Client: The target is acylphosphatase from Arthrobacter.

Target sequence: MNSPQSPSGSARDQIRVTARVSGLVQGVGFRYRVMRQALKLGLTGTVINQADGSVAITAEGLPSALDGLMEWVRSPSAPGAVENVEERHSPATGEFNGFDAG

Starting minibinder: MTDEELEEDHEEFEKEFPQDNPELKELMAKERVIDKVRFDAANFIVKNNGSKSKKEKVKEAQKIVSVLEDISQEIVRRKREVKAQ

This is the structural model for those sequences.
């Protein structure tokens, strides 16, 4: 039996996107803009600068919302100069309370 | 990003918050000012990436963006707190 606080369908409809964004993406406001987009789309997760200059995004939510976030990340509207986005999908864990930048 | 795109982004994001709360109005106004400064600095960084003659100014702009990101995060956190009340 699932948790009594988790309606059937909502937890099972959620997925996780794990992405690594490379290019001129640190120090250009990219993490803040990802956070705003994710919050607007109802997503939870994190966006974190990496030592190699890339940015790691871990986002959970509905597939359509995640598609919207990743389309925006690849679009000209994203700040900086995104050169490559590697992404993977997996089942959501539900571990995040909101969306934070780190 | 253009000034027009930045304005559209603010209008869309601000729809998620009550429009008649004075604290939220003040926070959104501050956010708009900070975002404009950050947007101009980020455009400068992108335009001058790899420039040897502008290298020190690019570093200064990167520091400005970093500080303003922290401030913007705090503004978003406070707006979410006010909305939840």
């Amino acid at each position: 039996m699932n948790s009594p606080q988790s309606p059937s369908g909502s937890a099972r409809d959620q997925i996780r996107v794990t992405a690594r964004v490379s290019g001129l993406v640190q120090g250009v406001g990219f993490r803040y803009r990802v956070m705003r987009q994710a919050l607007k789309l109802g997503l939870t997760g994190t966006v974190i600068n990496q030592a190699d200059g890339s940015v790691a995004i871990t986002a959970e939510g509905l597939p359509s919302a995640l598609d919207g976030l990743m389309e925006w990340v690849r679009s000209p509207s994203a700040p900086g100069a995104v050169e490559n986005v590697e992404e993977r999908h997996s089942p959501a864990t539900g571990e995040f309370n909101g969306f934070d930048a780190g | 990003m253009t000034d027009e795109e930045l304005e559209e982004d603010h209008e869309e994001f601000e729809k998620e918050f009550p429009q008649d709360n004075p604290e939220l109005k003040e926070l959104m106004a501050k956010e708009r000012v900070i975002d404009k400064v950050r947007f101009d600095a980020a455009n400068f960084i992108v335009k001058n990436n790899g420039s040897k003659s502008k290298k020190e100014k690019v570093k200064e702009a990167q520091k400005i963006v970093s500080v303003l990101e922290d401030i913007s995060q705090e503004i978003v956190r406070r707006k979410r707190e006010v909305k939840a009340q």

Consultant: Every structure and outcome here is a computed prediction, not a measurement.

Client: Does Q73I strengthen binding to the target?

Consultant: Yes, predicted binding is far stronger. With glutamine at this helix 3 position, the binder cannot be placed reliably. With isoleucine it settles, and I73 nestles against the target's R31, Y32, M35 and A101. A branched hydrocarbon probably suits this largely nonpolar patch better than a polar amide. This candidate becomes the running best.

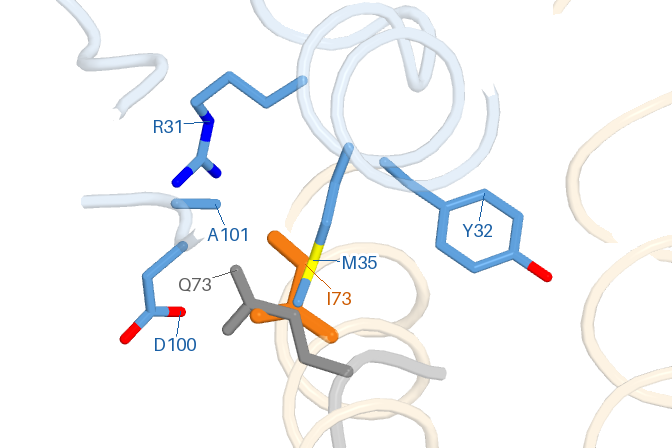
Q73I beside target R31, Y32, M35 and A101, with the old side chain gray, the new one orange and target residues blue. Throughout, dashed lines are the polar contacts of just the one model drawn; the discussion ignores those that don't recur across predictions.

Client: Say whether E69Y raises binding.

Consultant: It doesn't; it sharply lowers predicted binding. The binder's E69, on helix 3, forms a salt bridge with target R31 and hydrogen bonds to the target backbone at F30, R31 and Y32. With tyrosine, no dependable pose emerges, probably because a bulky neutral ring cannot reproduce that network. E69 stays.

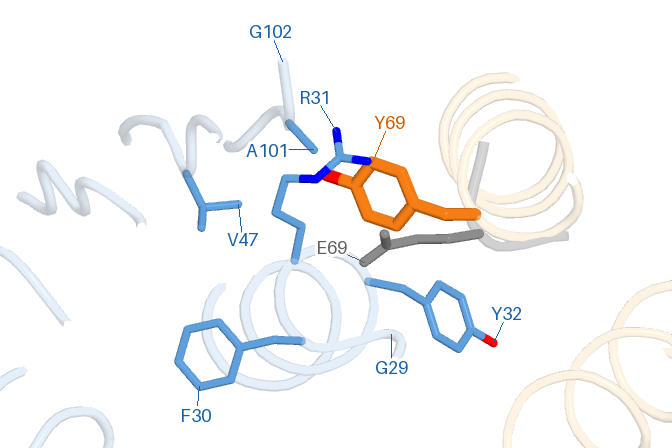
E69Y laid onto the earlier design's pose, near target G29, F30, R31 and Y32.

Client: How would binding shift if the binder took on D35P?

Consultant: It is expected to weaken greatly. D35, on binder helix 2, pairs with the target's R33 and R36, whereas proline makes no lasting contact. The binder's H10, E12 and F13 lose contacts too, though its M1 and I45 gain some. Proline removes the charge and may also distort the helix, and the change is dropped.

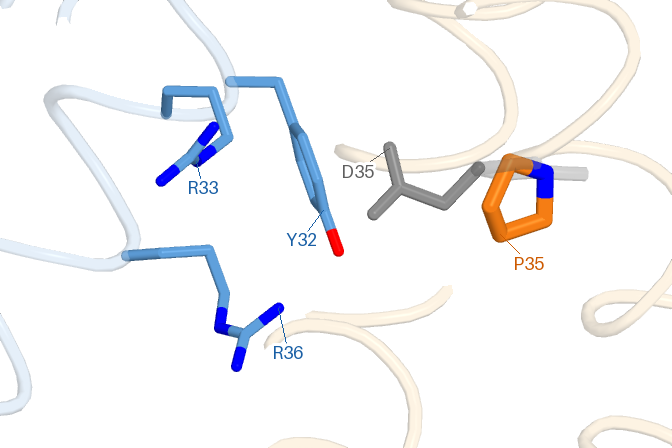
D35P with target Y32, R33 and R36.

Client: Does E12L strengthen binding?

Consultant: No, modelled binding stays about the same. On binder helix 1, E12 lies against target K40 and forms a salt bridge with it. Leucine keeps the contact without the charge, suggesting that this bridge is dispensable. The running best keeps E12.

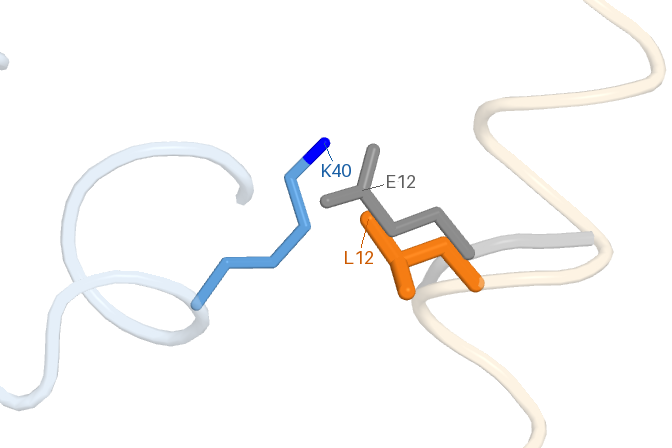
E12L next to target K40.

Client: Say whether M1F raises binding.

Consultant: It doesn't; predicted binding is flat. M1, in the binder's opening loop, only grazes the target's R33, P76 and S77. Phenylalanine rests on that serine, but a contact from a presumably mobile chain end seems to add little. M1 remains.

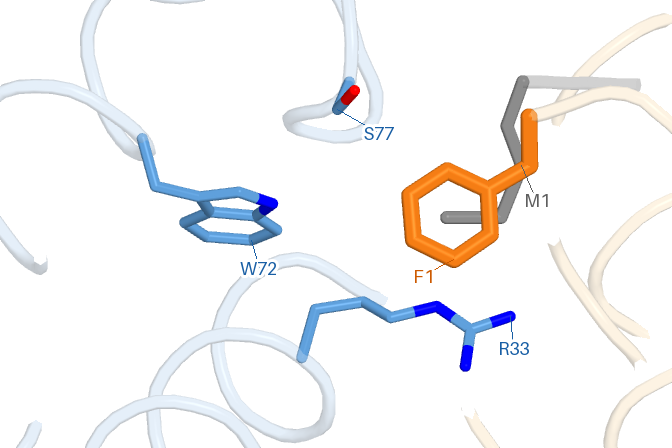
M1F near target R33, W72 and S77.

Client: How would binding shift with D9Y and I45Y together?

Consultant: It is predicted to fall steeply. On binder helix 1, D9 makes salt bridges with target R33, R36 and K40, while tyrosine merely leans on the arginines. On helix 2, the binder's Y45 sits more firmly against target L24 and V28 than I45 does. Lost charge pairing plausibly outweighs the added packing, though the two effects cannot be separated. Neither change is kept.

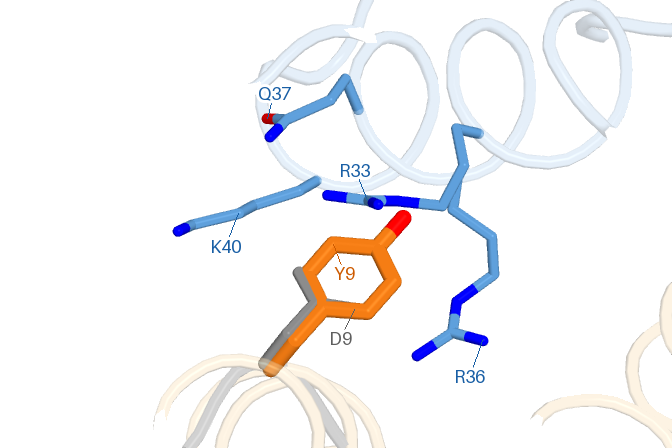
D9Y among target R33, R36, Q37 and K40.

Client: Does E69W strengthen binding?

Consultant: No, computed binding gets much weaker, and the candidate has no reliable placement. Like tyrosine, tryptophan offers no carboxylate for target R31 or the neighbouring backbone, and it may be too large for the site. E69 is retained.

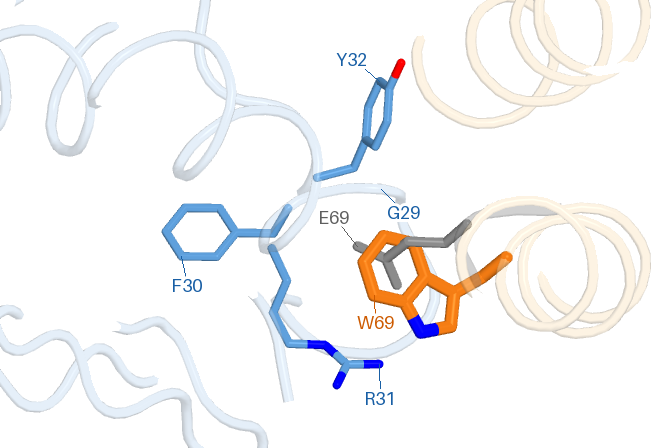
E69W with target G29, F30, R31 and Y32.

Client: Say whether E31Y raises binding.

Consultant: It doesn't; predicted binding drops a long way. The binder's E31, on helix 2, touches and hydrogen bonds to target Y32 while pairing with target R36. Tyrosine preserves the Y32 contacts but loses the salt bridge, and binder H10, E12 and F13 lose contacts as well. The acid may help seat helix 1 by holding that arginine in place. E31 stays.

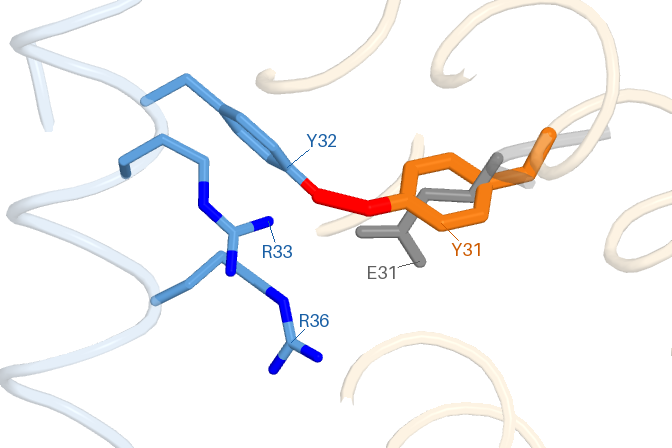
E31Y beside target Y32, R33 and R36.

Client: How would binding shift if the binder took on F39M?

Consultant: It is expected to hold about level. Both side chains only brush target R33 from binder helix 2, so the position appears peripheral. The running best is unchanged.

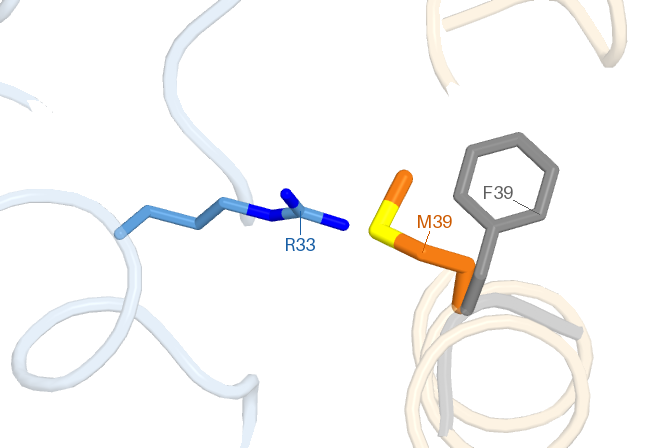
F39M near target R33.

Client: Does V76I strengthen binding?

Consultant: No, predicted binding is much the same. V76, on binder helix 3, rests against target Y32 and M35, and the larger isoleucine also reaches target R36. However, binder D35 loses its bridge to that arginine, and binder I73 slips off the tyrosine. Gains and losses may cancel, and V76 is kept.

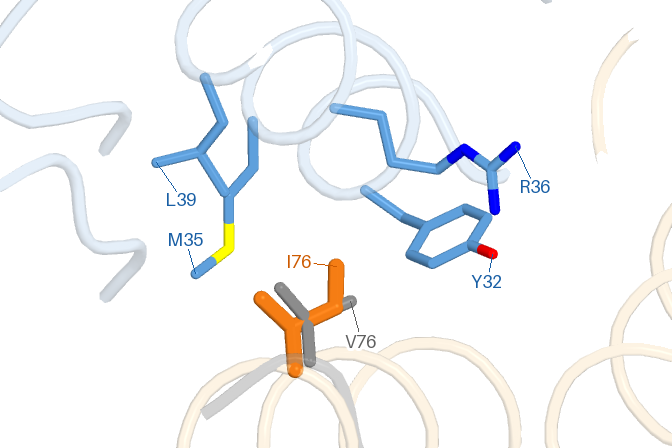
V76I with target Y32, M35, R36 and L39.

Client: Say whether D35L with R77M raises binding.

Consultant: It doesn't; the pair greatly lowers modelled binding. Leucine gives up the bridges from binder D35 to target R33 and R36 and finds no stable partner. On binder helix 3, R77 pairs with target D100 and hydrogen bonds to the backbone of target A101, while methionine just touches D100. Some helix 1 contacts vanish too. Either lost charge could be responsible, and both changes are dropped.

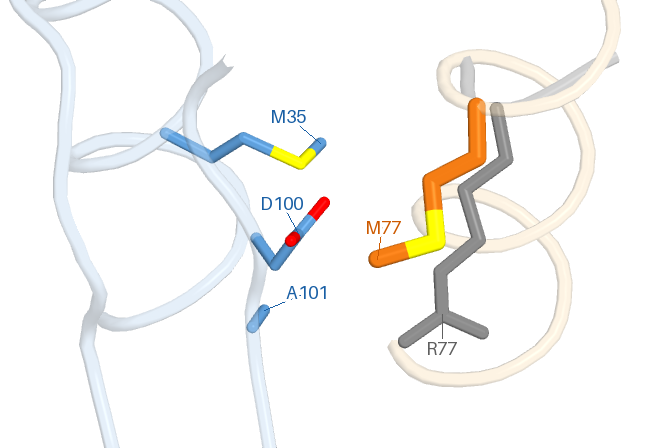
R77M beside target M35, D100 and A101.

Client: How would binding shift with I73W?

Consultant: The prediction is a large decline. Tryptophan meets the same target residues as isoleucine, but elsewhere binder D9 and D35 each lose a link to target R36, and binder K79 comes close to that like-charged arginine. Despite a new bridge from binder R80 to target D100, the big ring seems to disturb the surrounding fit. I73 carries forward.

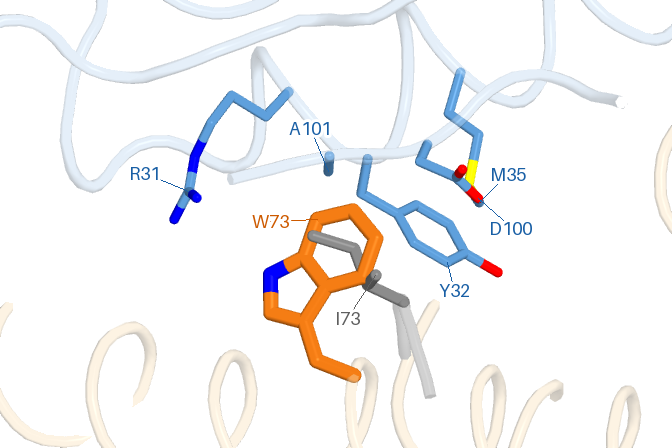
I73W among target R31, Y32, M35, D100 and A101.

Client: Does E69Q strengthen binding?

Consultant: No, predicted binding gets far weaker, and the pose becomes uncertain. Glutamine is nearly the size of glutamate, so bulk alone cannot explain the results at this binder position. All three replacements lack the negative charge, which is probably what target R31 and the adjacent backbone NH groups need. E69 remains.

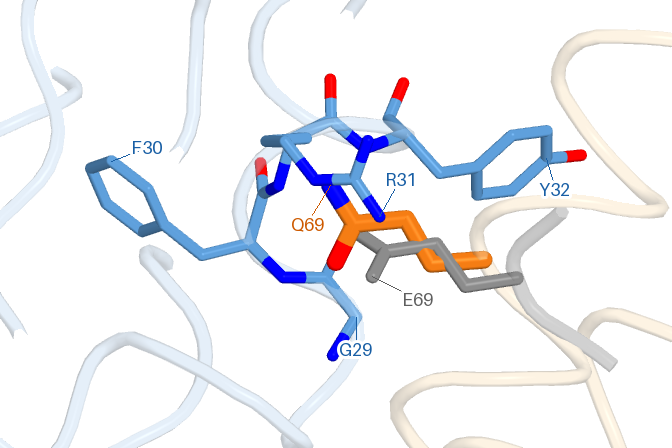
E69Q laid onto the earlier design's pose, with target G29, F30, R31 and Y32.

Client: Say whether E31L plus I73E raises binding.

Consultant: It doesn't; computed binding falls sharply. Leucine loses binder E31's hold on target Y32 and R36. Binder E73 forms a salt bridge with target R31 but gives up isoleucine's packing. The binder also shifts and sheds helix 1 contacts. Both side chains may be mismatched to their surroundings, though neither is isolated here. The running best stands.

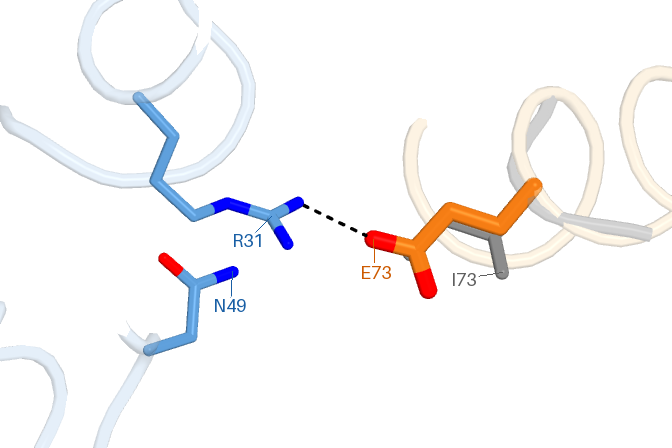
I73E near target R31 and N49, with the old binder laid onto the new pose.

Client: How would binding shift if the binder took on E16L?

Consultant: It is predicted to strengthen. E16, on binder helix 1, has no consistent contact with the target, whereas leucine lies against target L39 and K40. It probably extends the nonpolar interface, since a lysine's hydrocarbon stem also offers a surface for packing. The gain comes even though binder D35 loses its bridge to target R36. E16L joins Q73I in the running best.

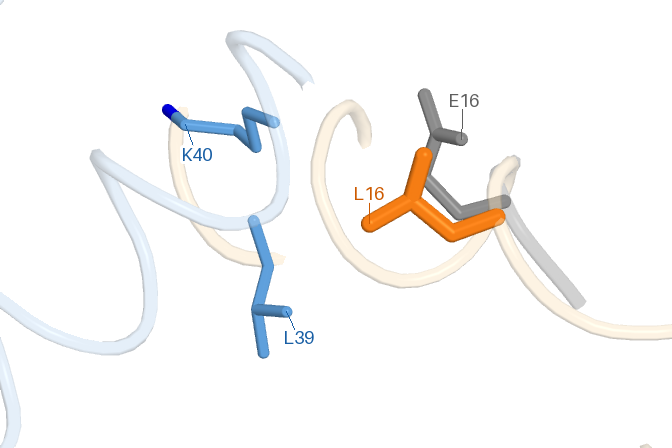
E16L beside target L39 and K40.

Client: Do D9E and Q62Y together strengthen binding?

Consultant: No, modelled binding gets weaker. Binder E9 keeps the bridge to target R33 and the backbone hydrogen bond to target R36, but loses D9's bridges to R36 and K40. On binder helix 3, Y62 turns a glancing contact with target G27 into a closer one, and binder D35 regains its R36 bridge. Aspartate's shorter reach may suit the basic cluster better, but the tyrosine could share the blame. Neither is adopted.

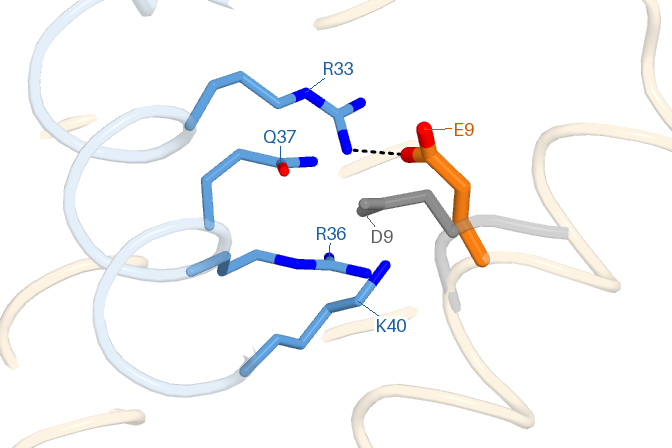
D9E with target R33, R36, Q37 and K40.

Client: Say whether D35N raises binding.

Consultant: It doesn't; predicted binding is much lower. In the running best, binder D35 pairs with target R33, while asparagine only skims target Y32. The pose moves, and binder H10 and F13 lose contacts. Because asparagine is similar in shape, charge is the likely requirement, which also fits the proline and leucine candidates. D35 stays.

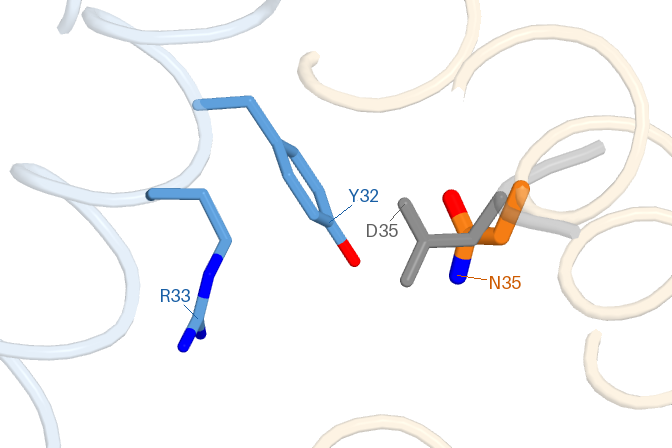
D35N near target Y32 and R33.

Client: How would binding shift with S72L and R80L?

Consultant: It is expected to strengthen. Both lie on binder helix 3 and keep their packing partners, target Y32 for position 72 and target L39 for position 80, although R80's hydrogen bond to the target's F99 backbone goes. Binder D35 switches from target R33 to R36 and meets Y32, while binder R38 leaves Y32 for the target's V28 backbone. Leucines may cover these nonpolar side chains better, but neither change can be credited alone. Both enter the running best.

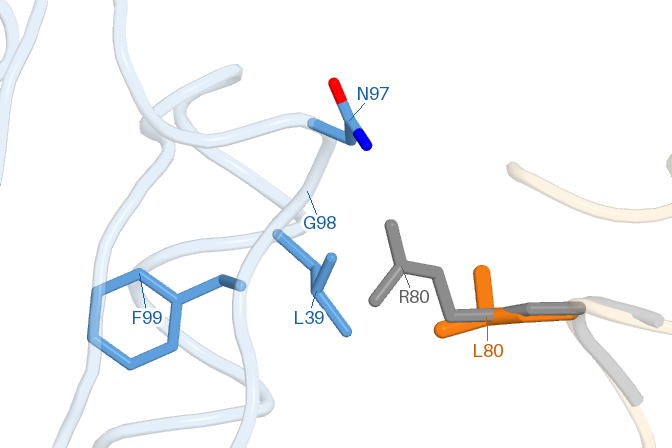
R80L with target L39, N97, G98 and F99.

Client: Which candidate is best overall?

Consultant: The one combining Q73I, E16L, S72L and R80L. It has a confidently modelled interface and is predicted to bind far better than the start.

Its sequence: MTDEELEEDHEEFEKLFPQDNPELKELMAKERVIDKVRFDAANFIVKNNGSKSKKEKVKEAQKIVSVLEDILIEIVRRKLEVKAQ

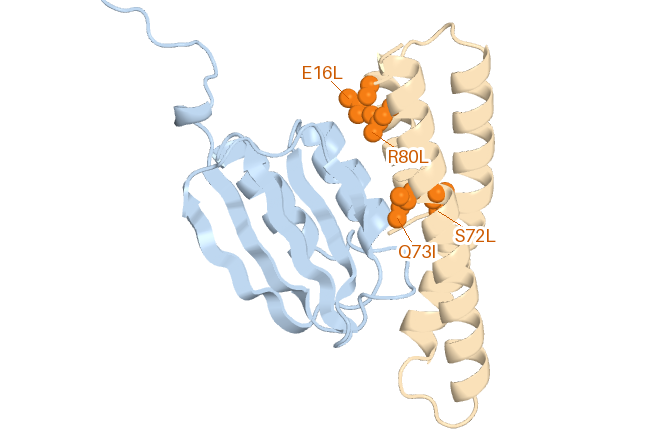
The whole final complex, with the target pale blue, the binder pale orange and side chains that differ from the start as orange spheres.

Client: What does this target want from a binder?

Consultant: The predictions favor well-placed acids around a nonpolar core. Binder position 69 wants glutamate, facing target R31 and the backbone from F30 to Y32. The binder's D9, E31 and D35 meet the target's basic cluster of R33, R36 and K40, while binder R77 pairs with target D100, though the evidence for D9 and R77 comes from paired changes.

For packing, they favor a medium-sized hydrophobic residue, isoleucine, at binder position 73, with V76 alongside against target Y32 and M35. Binder F13 and L16 cover target L39 and K40, and leucines at binder positions 72 and 80 are favored as a pair.

The changes at binder positions 1, 12 and 39 make little predicted difference. What the predictions advise against is neutralizing the key acids, even with look-alike amides, replacing them with aromatic rings or proline, and crowding position 73 with tryptophan.